The target is a glycerophosphodiester phosphodiesterase from the TACK group, possibly a single domain of it: MVFVIGHRGAKAYEPENTLRSLARALTFGVDAVEVDVRACKDGALVVIHDETVDRTTNGKGKVKDLTLNQLKRLDAGMGEKIPLLSEVLDFVKGKSMLLIEIKEKGIEDRVVKEVIDRDMLGDVVFISFYHTSIAKVKDLAPKSKTGIIFTCEPVDPADLAVKAKAEVLLPSYMTLTEHVVKKAHEKGLMVYTWVLNKPEEIIAALELGVDGFASDKPDLAVKYAKKQRTLLTW

The starting binder is a nanobody (VHH): DVQLQASGGGSVQAGGSLRLSCVASQNLSRFSTLGWYRQVPGSQRERVALIILEFTGYAGSVEGRFTISRDNAKNSIYLQMNNLKPEDSAVYYCRARNRNDYWGQGTQVTVSS

Co-folded model of the target and the binder:
Amino acid sequence: MVFVIGHRGAKAYEPENTLRSLARALTFGVDAVEVDVRACKDGALVVIHDETVDRTTNGKGKVKDLTLNQLKRLDAGMGEKIPLLSEVLDFVKGKSMLLIEIKEKGIEDRVVKEVIDRDMLGDVVFISFYHTSIAKVKDLAPKSKTGIIFTCEPVDPADLAVKAKAEVLLPSYMTLTEHVVKKAHEKGLMVYTWVLNKPEEIIAALELGVDGFASDKPDLAVKYAKKQRTLLTW
Amino acid sequence: DVQLQASGGGSVQAGGSLRLSCVASQNLSRFSTLGWYRQVPGSQRERVALIILEFTGYAGSVEGRFTISRDNAKNSIYLQMNNLKPEDSAVYYCRARNRNDYWGQGTQVTVSS
Repeated sequence: MVFVIGHRGAKAYEPENTLRSLARALTFGVDAVEVDVRACKDGALVVIHDETVDRTTNGKGKVKDLTLNQLKRLDAGMGEKIPLLSEVLDFVKGKSMLLIEIKEKGIEDRVVKEVIDRDMLGDVVFISFYHTSIAKVKDLAPKSKTGIIFTCEPVDPADLAVKAKAEVLLPSYMTLTEHVVKKAHEKGLMVYTWVLNKPEEIIAALELGVDGFASDKPDLAVKYAKKQRTLLTW
Repeated sequence: DVQLQASGGGSVQAGGSLRLSCVASQNLSRFSTLGWYRQVPGSQRERVALIILEFTGYAGSVEGRFTISRDNAKNSIYLQMNNLKPEDSAVYYCRARNRNDYWGQGTQVTVSS
């Protein structure tokens, strides 16, 4: 069963990384949604992709230089606010799996705590470009599910994941190869590629044997990934 | 302490229509997710239709035939079921969710060929 992930929710249709975007993706029947997490000036965990607020909001400045109150005054598109990670967790609980991308080092313990406090460790996959952050998440919560994100072509892709104690490899589609999938599967590891927004990309990735993929267009993704819509149970 | 009361089920011939209703004991605005699910004995409960915020979604097997809606003034969730098929026969459950999860008691829909 191929795992369909709504990238920042339904980024092609709604303001990315907002509750609105997550809601839209969920109505299309994705298996999971993915969000990006950073800490703001006063240490609160907020859901936003960039280091700055400039691209996705009506404001300017670095996330780490703005307080939660300042961030919550911003329009993240269509009247949406930048969510707290806690708000996202509460919203998705019981609806789907959640991939949490840790966008900066030094917040791992707080991210893990938010998930554990909600008894959602079994409903989350922690992912990051910082493979050392993934190792730290596993140390903090040995039963966690984790994944390593990369854009390179590693000589030994499965070894990268094993060394990080991760269960999932998340290679960019631009460098995805049959070799990556084969090596991951030989070690019992999963491959989720990203970001697939065209039918031909989805078909090609499925032919390579990926276990899942992220899309900005989760309606398209569900259509091509599944011959019949699969209802996620609660 | 939230209660959901489902009604409107019954027997109908294939091609017919039914309208299910679900009345909540509290204001629907408290919930981020409203929905209808169905279950055939011996099978897992399956999602039929959802309202999440302002968006609606449907199972592929019912899309184009079923319509979910809400009436906030009446604290009610509806499922209009048109062009019913024998495979739509099931117990239908309404659901309302925020951090807590609430289910109606179910209403039987039987579609004869």

Residues are numbered sequentially along each chain, not by an antibody scheme. All structures and effects on binding described here are computed rather than measured.

The site includes a helical stretch of the target, where A23, L26 and T27 lie beside the charged R20 and R24, along with F91 and the loop from K93 to K95. The nanobody's CDR2 meets the helical surface through I52, L53, E54 and F55, while CDR1 and CDR3 reach the loop.

Round 1. What does F55R, in CDR2, do to the starting design?

Prediction: It is expected to hurt. F55 rests against target E14, R20, A23, R24 and T27, whereas the arginine variant has no reliable pose. A positive charge probably sits poorly beside the target's arginines. The starting design stays.

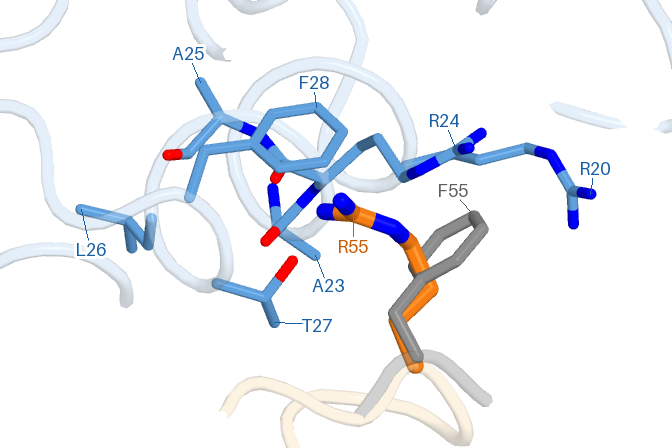
F55R laid onto the earlier pose, with the old side chain gray, the new one orange, and target residues including R20, R24 and T27 blue. The close-ups each come from a single predicted structure, whose polar contacts are dashed; a bond that most other predictions lack is treated as absent in the text.

Round 2. How does R95M, in CDR3, fare?

Prediction: The edit is expected to reduce affinity and is dropped. Binder R95 only grazes target G94, yet with methionine the nanobody's placement becomes uncertain. So faint a contact does not explain the loss.

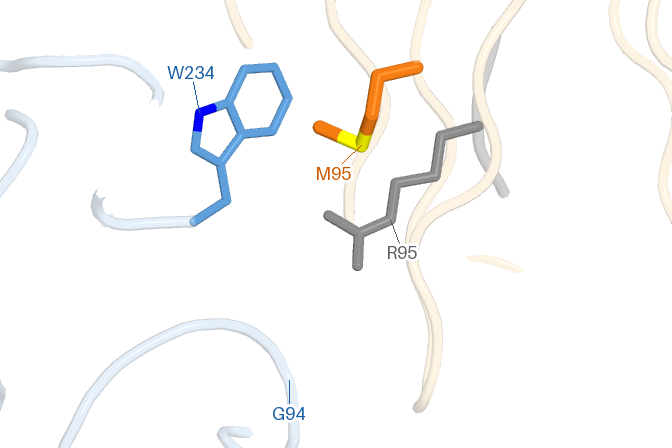
R95M with target G94 and W234.

Round 3. What happens with F31K in CDR1 and L53R in CDR2?

Prediction: Together they are expected to help. Position 31 makes no lasting target contact before or after. R53 keeps leucine's packing against target A23 and F91, adds a salt bridge to target E80, and lies against target R20 despite their like charges. The pose shifts, costing binder S32 its contact with target F91 and binder T33 its hydrogen bond to target K95. The new salt bridge may outweigh these losses, though neither edit is tested alone. Both are carried forward.

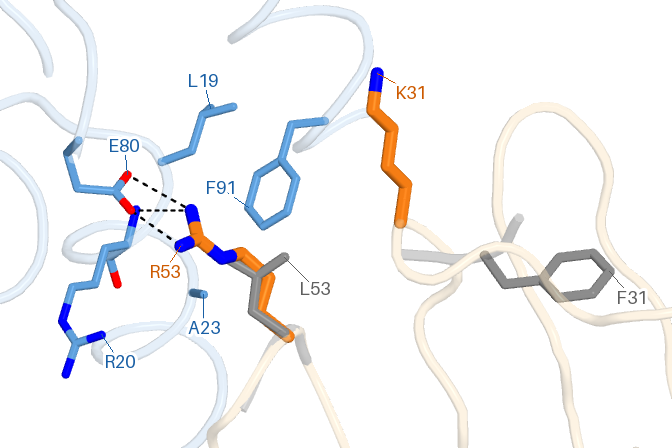
L53R and F31K with target R20, A23, E80 and F91.

Round 4. What follows from R53E and G57A, both in CDR2?

Prediction: This is expected to be a much weaker binder than the best design so far, and neither edit stays. No dependable pose emerges. Glutamate would put a negative charge where R53 pairs with target E80, and alanine adds bulk where G57 skims target T27. Either could be responsible.

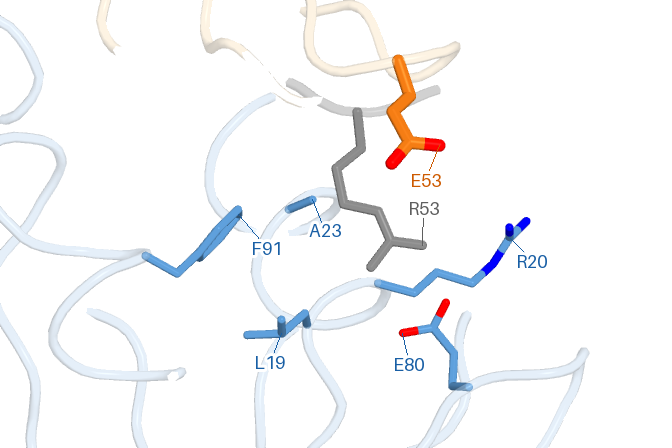
R53E laid onto the earlier pose, with target R20, E80 and F91.

Round 5. How do L50N and G57K, in CDR2, compare with the best design so far?

Prediction: The pair is predicted to be very damaging and is discarded. L50 lightly touches target L26, as G57 does target T27, and the variant cannot be placed with confidence. Asparagine may be too polar beside the target leucine, or lysine too large for the glycine's space.

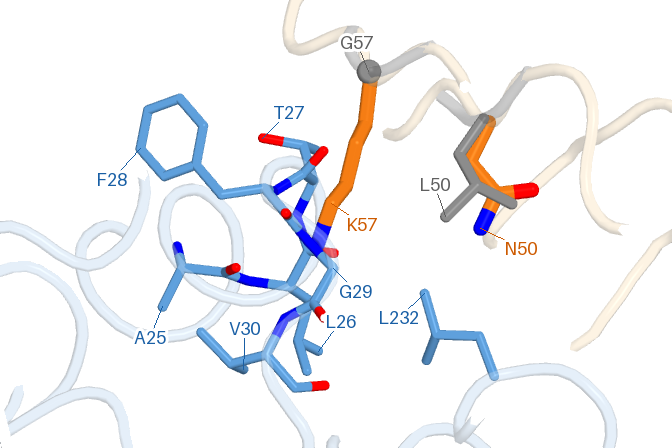
G57K and L50N laid onto the earlier pose, with target L26, T27 and F28.

Round 6. What about G57H on its own?

Prediction: It is expected to hurt badly, so glycine stays. The glancing contact with target T27 gives way to an unsettled pose. Position 57 may have little room for a side chain, or CDR2 may need a backbone shape that glycine adopts easily.

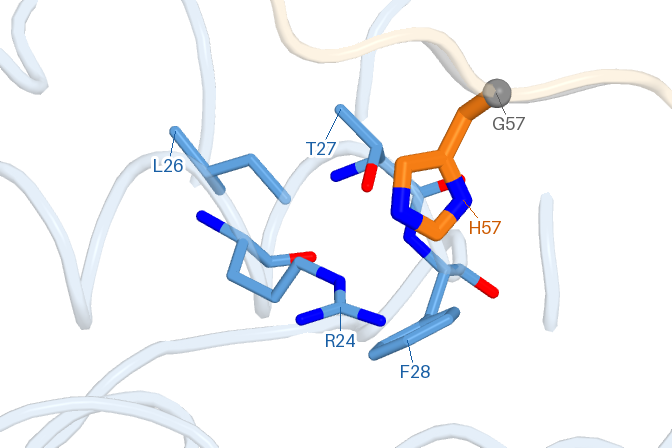
G57H laid onto the earlier pose, with target R24, L26, T27 and F28.

Round 7. What is the effect of F55I, in CDR2?

Prediction: It is expected to reduce affinity sharply and is not kept. Isoleucine still meets target R20, A23 and R24 but no longer reaches E14 or T27. The pose shifts, taking binder R53 off target R20 and A23 and bringing binder E54 near the like charge of target E80. New hydrogen bonds, from binder K31 to target K95 and binder R47 to target T27, apparently cannot compensate. A broad, flat ring probably covers this helix better than a branched chain.

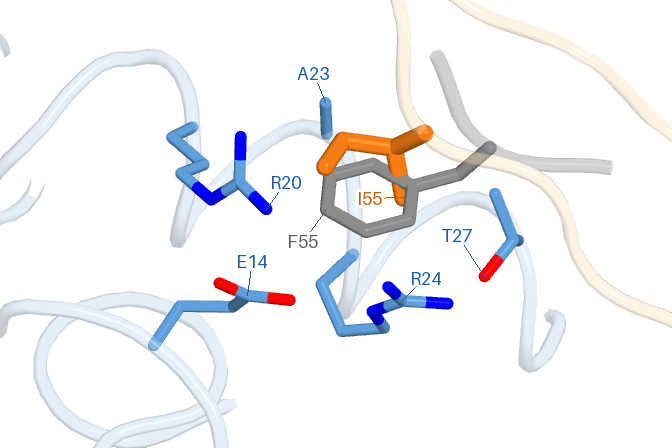
F55I with target E14, R20, A23, R24 and T27.

Round 8. How does F55Q fare at the same position?

Prediction: The variant is expected to be a far weaker binder, and F55 remains. In place of the ring's extensive packing there is no well-defined pose. Flexible, polar glutamine likely makes a poor cover for target A23 and the hydrocarbon parts of the neighbouring arginines.

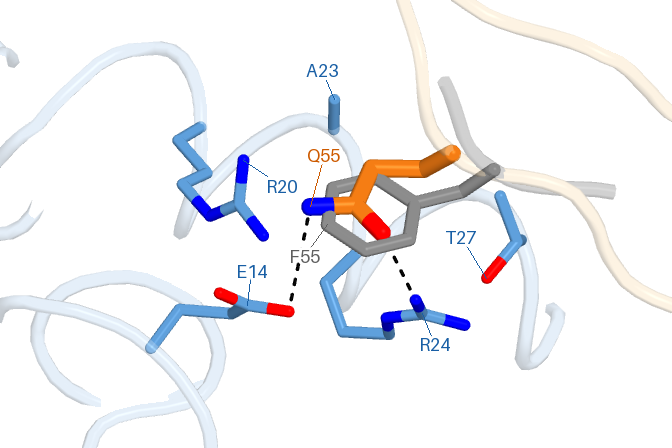
F55Q with target E14, R20, A23, R24 and T27.

Round 9. What do E54D and T56V do in CDR2?

Prediction: They are expected to hurt greatly and are set aside. E54 forms a salt bridge with target R20, and T56 brushes target T27; after the edits, the binding arrangement is unclear. Aspartate keeps the charge but may lack the reach, although the loss of threonine's hydroxyl could also matter.

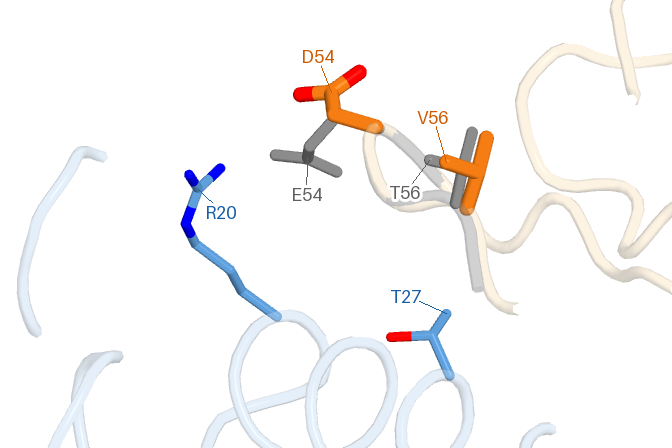
E54D and T56V with target R20 and T27.

Round 10. What comes of L28I in CDR1 with E54V in CDR2?

Prediction: The combination is predicted to be highly damaging and is dropped. Binder L28 has no consistent target contact, while valine cannot reproduce E54's salt bridge to target R20. No reliable pose is found. This round and the previous one suggest that glutamate matters here, but neither isolates it.

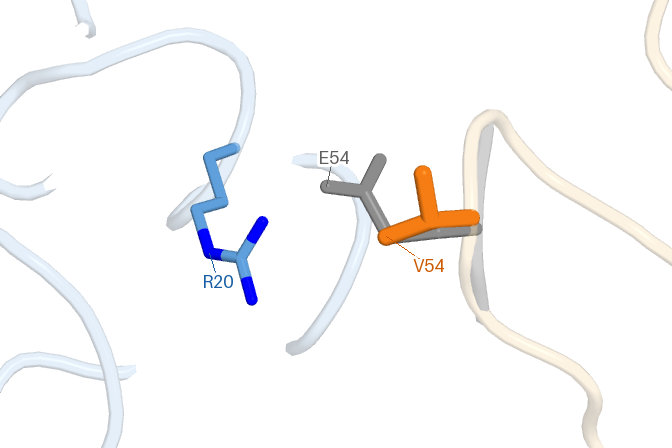
E54V with target R20.

Round 11. How does the design respond to F55D?

Prediction: The edit is expected to reduce affinity greatly, so phenylalanine stays. Aspartate could in principle pair with target R20 or R24, yet the nanobody finds no convincing placement. As with arginine, isoleucine and glutamine, the likely problem is the missing aromatic surface.

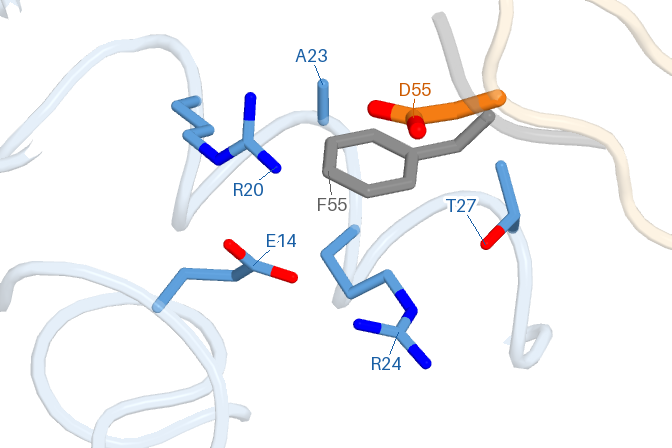
F55D laid onto the earlier pose, with target E14, R20, A23, R24 and T27.

Round 12. What is the effect of L50I, in CDR2?

Prediction: It is expected to enhance affinity greatly and is carried forward. Where leucine only grazes target L26, isoleucine packs against target T27. The binder's framework residue R47 also gains hydrogen bonds to the backbone of target L26 and T27. Moving the side chain's branch closer to the backbone preserves its hydrophobic character and may let the end of the target helix sit more snugly.

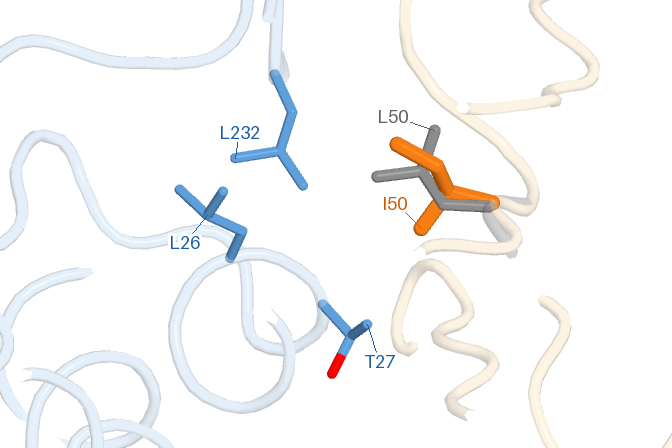
L50I with target L26, T27 and L232.

Round 13. How does R97M, in CDR3, fare?

Prediction: It is predicted to be advantageous and joins the best design so far. Methionine gives up arginine's hydrogen bond to the backbone of target K93, keeps the packing on target G94, and adds packing on target K95. A neutral, flexible chain plausibly suits this lysine-bearing loop better than another positive charge.

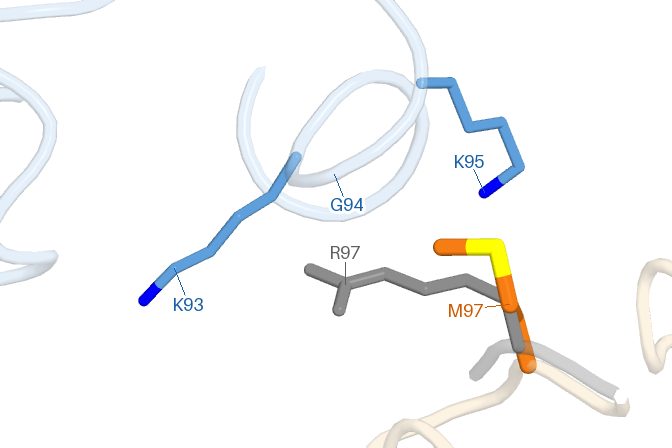
R97M with target K93, G94 and K95.

Round 14. What happens with T33E, in CDR1?

Prediction: The result is expected to be a much weaker binder and is not kept. Like threonine, glutamate lies against target K95, but it forms no salt bridge. The pose shifts: binder R47 loses its hydrogen bonds to the target backbone, and binder R53 leaves target F91. Binder K31 now touches F91 and binder R99 pairs with target D90, seemingly a poor exchange.

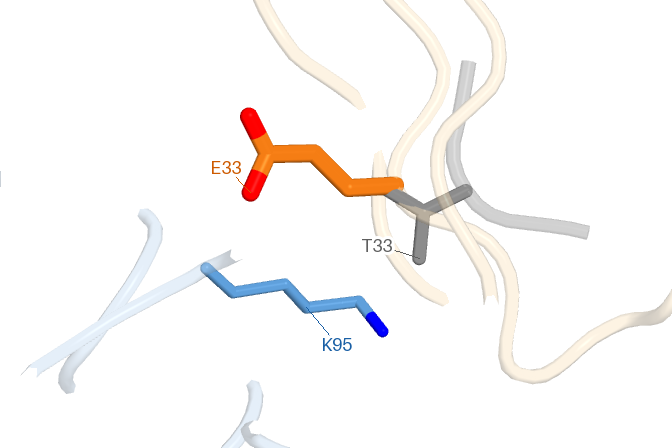
T33E with target K95.

Round 15. What do S32D in CDR1 and D101P in CDR3 do together?

Prediction: They are predicted to be tolerated, with little net change, and the best design so far stands. Neither original residue holds a steady target contact, nor does P101. D32 gains a salt bridge to target K95, and binder N98 a backbone hydrogen bond to the same lysine. Binder R99 pairs with target D90 but also approaches target R118, whose like charge may offset the gains.

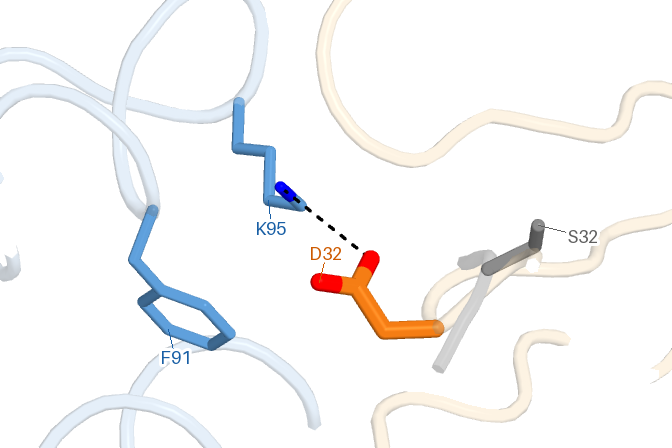
S32D with target F91 and K95.

Round 16. What about T33D, in CDR1?

Prediction: It is expected to hurt, so threonine stays. Aspartate keeps the packing on target K95 and adds a salt bridge to it, but binder R53 again loses contact with target F91. Both acidic replacements at position 33 thus seem to disturb packing elsewhere.

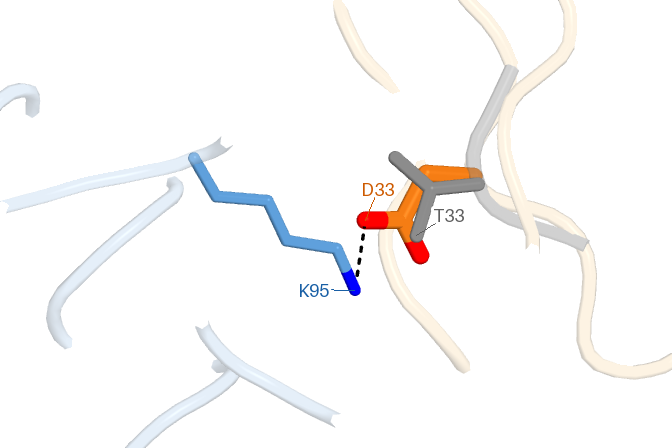
T33D with target K95.

Round 17. How does T56I, in CDR2, compare with the best design so far?

Prediction: It is expected to leave affinity about the same and is not adopted. Isoleucine, like threonine, only brushes target T27, so its extra hydrophobic surface probably goes unused.

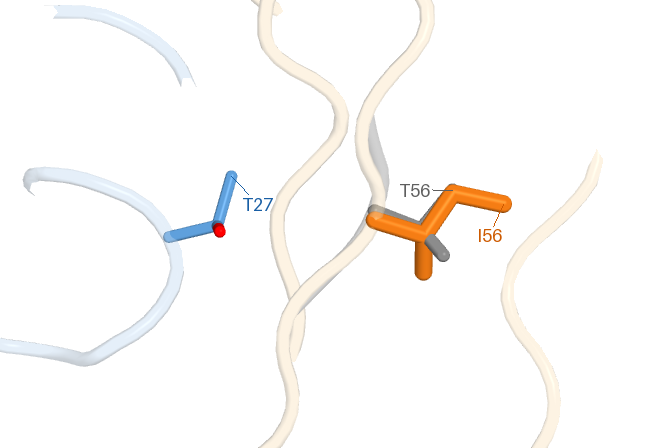
T56I with target T27.

The best design overall carries F31K, L50I, L53R and R97M, and is expected to be a much stronger binder than the starting nanobody: DVQLQASGGGSVQAGGSLRLSCVASQNLSRKSTLGWYRQVPGSQRERVAIIIREFTGYAGSVEGRFTISRDNAKNSIYLQMNNLKPEDSAVYYCRAMNRNDYWGQGTQVTVSS

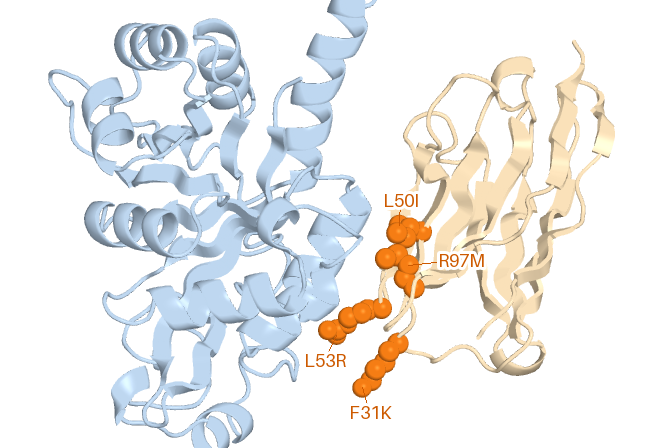
The final complex, with the target pale blue, the binder pale orange, and side chains that differ from the start as orange spheres.

Against this target, the predictions favor an interface built on CDR2. Isoleucine at binder position 50 packs on target T27 and accompanies hydrogen bonds from framework R47 to the target backbone. Binder I52, never edited, covers target A23, L26, T27 and F91. At position 55, the aromatic phenylalanine is preferred to every replacement tried. Long charged side chains appear to suit positions 53 and 54, with arginine facing target E80 and glutamate facing target R20, though that evidence comes from paired edits. At the target's lysine-bearing loop, the predictions favor neutral packing from binder T33 and M97.

They disfavor losing the ring at binder position 55, replacing G57, putting an acid at 33, or exchanging binder R95 for methionine. An added salt bridge to target K95 brings no predicted benefit in either variant that forms one, so a new charge pair is best judged by what happens to the rest of the interface.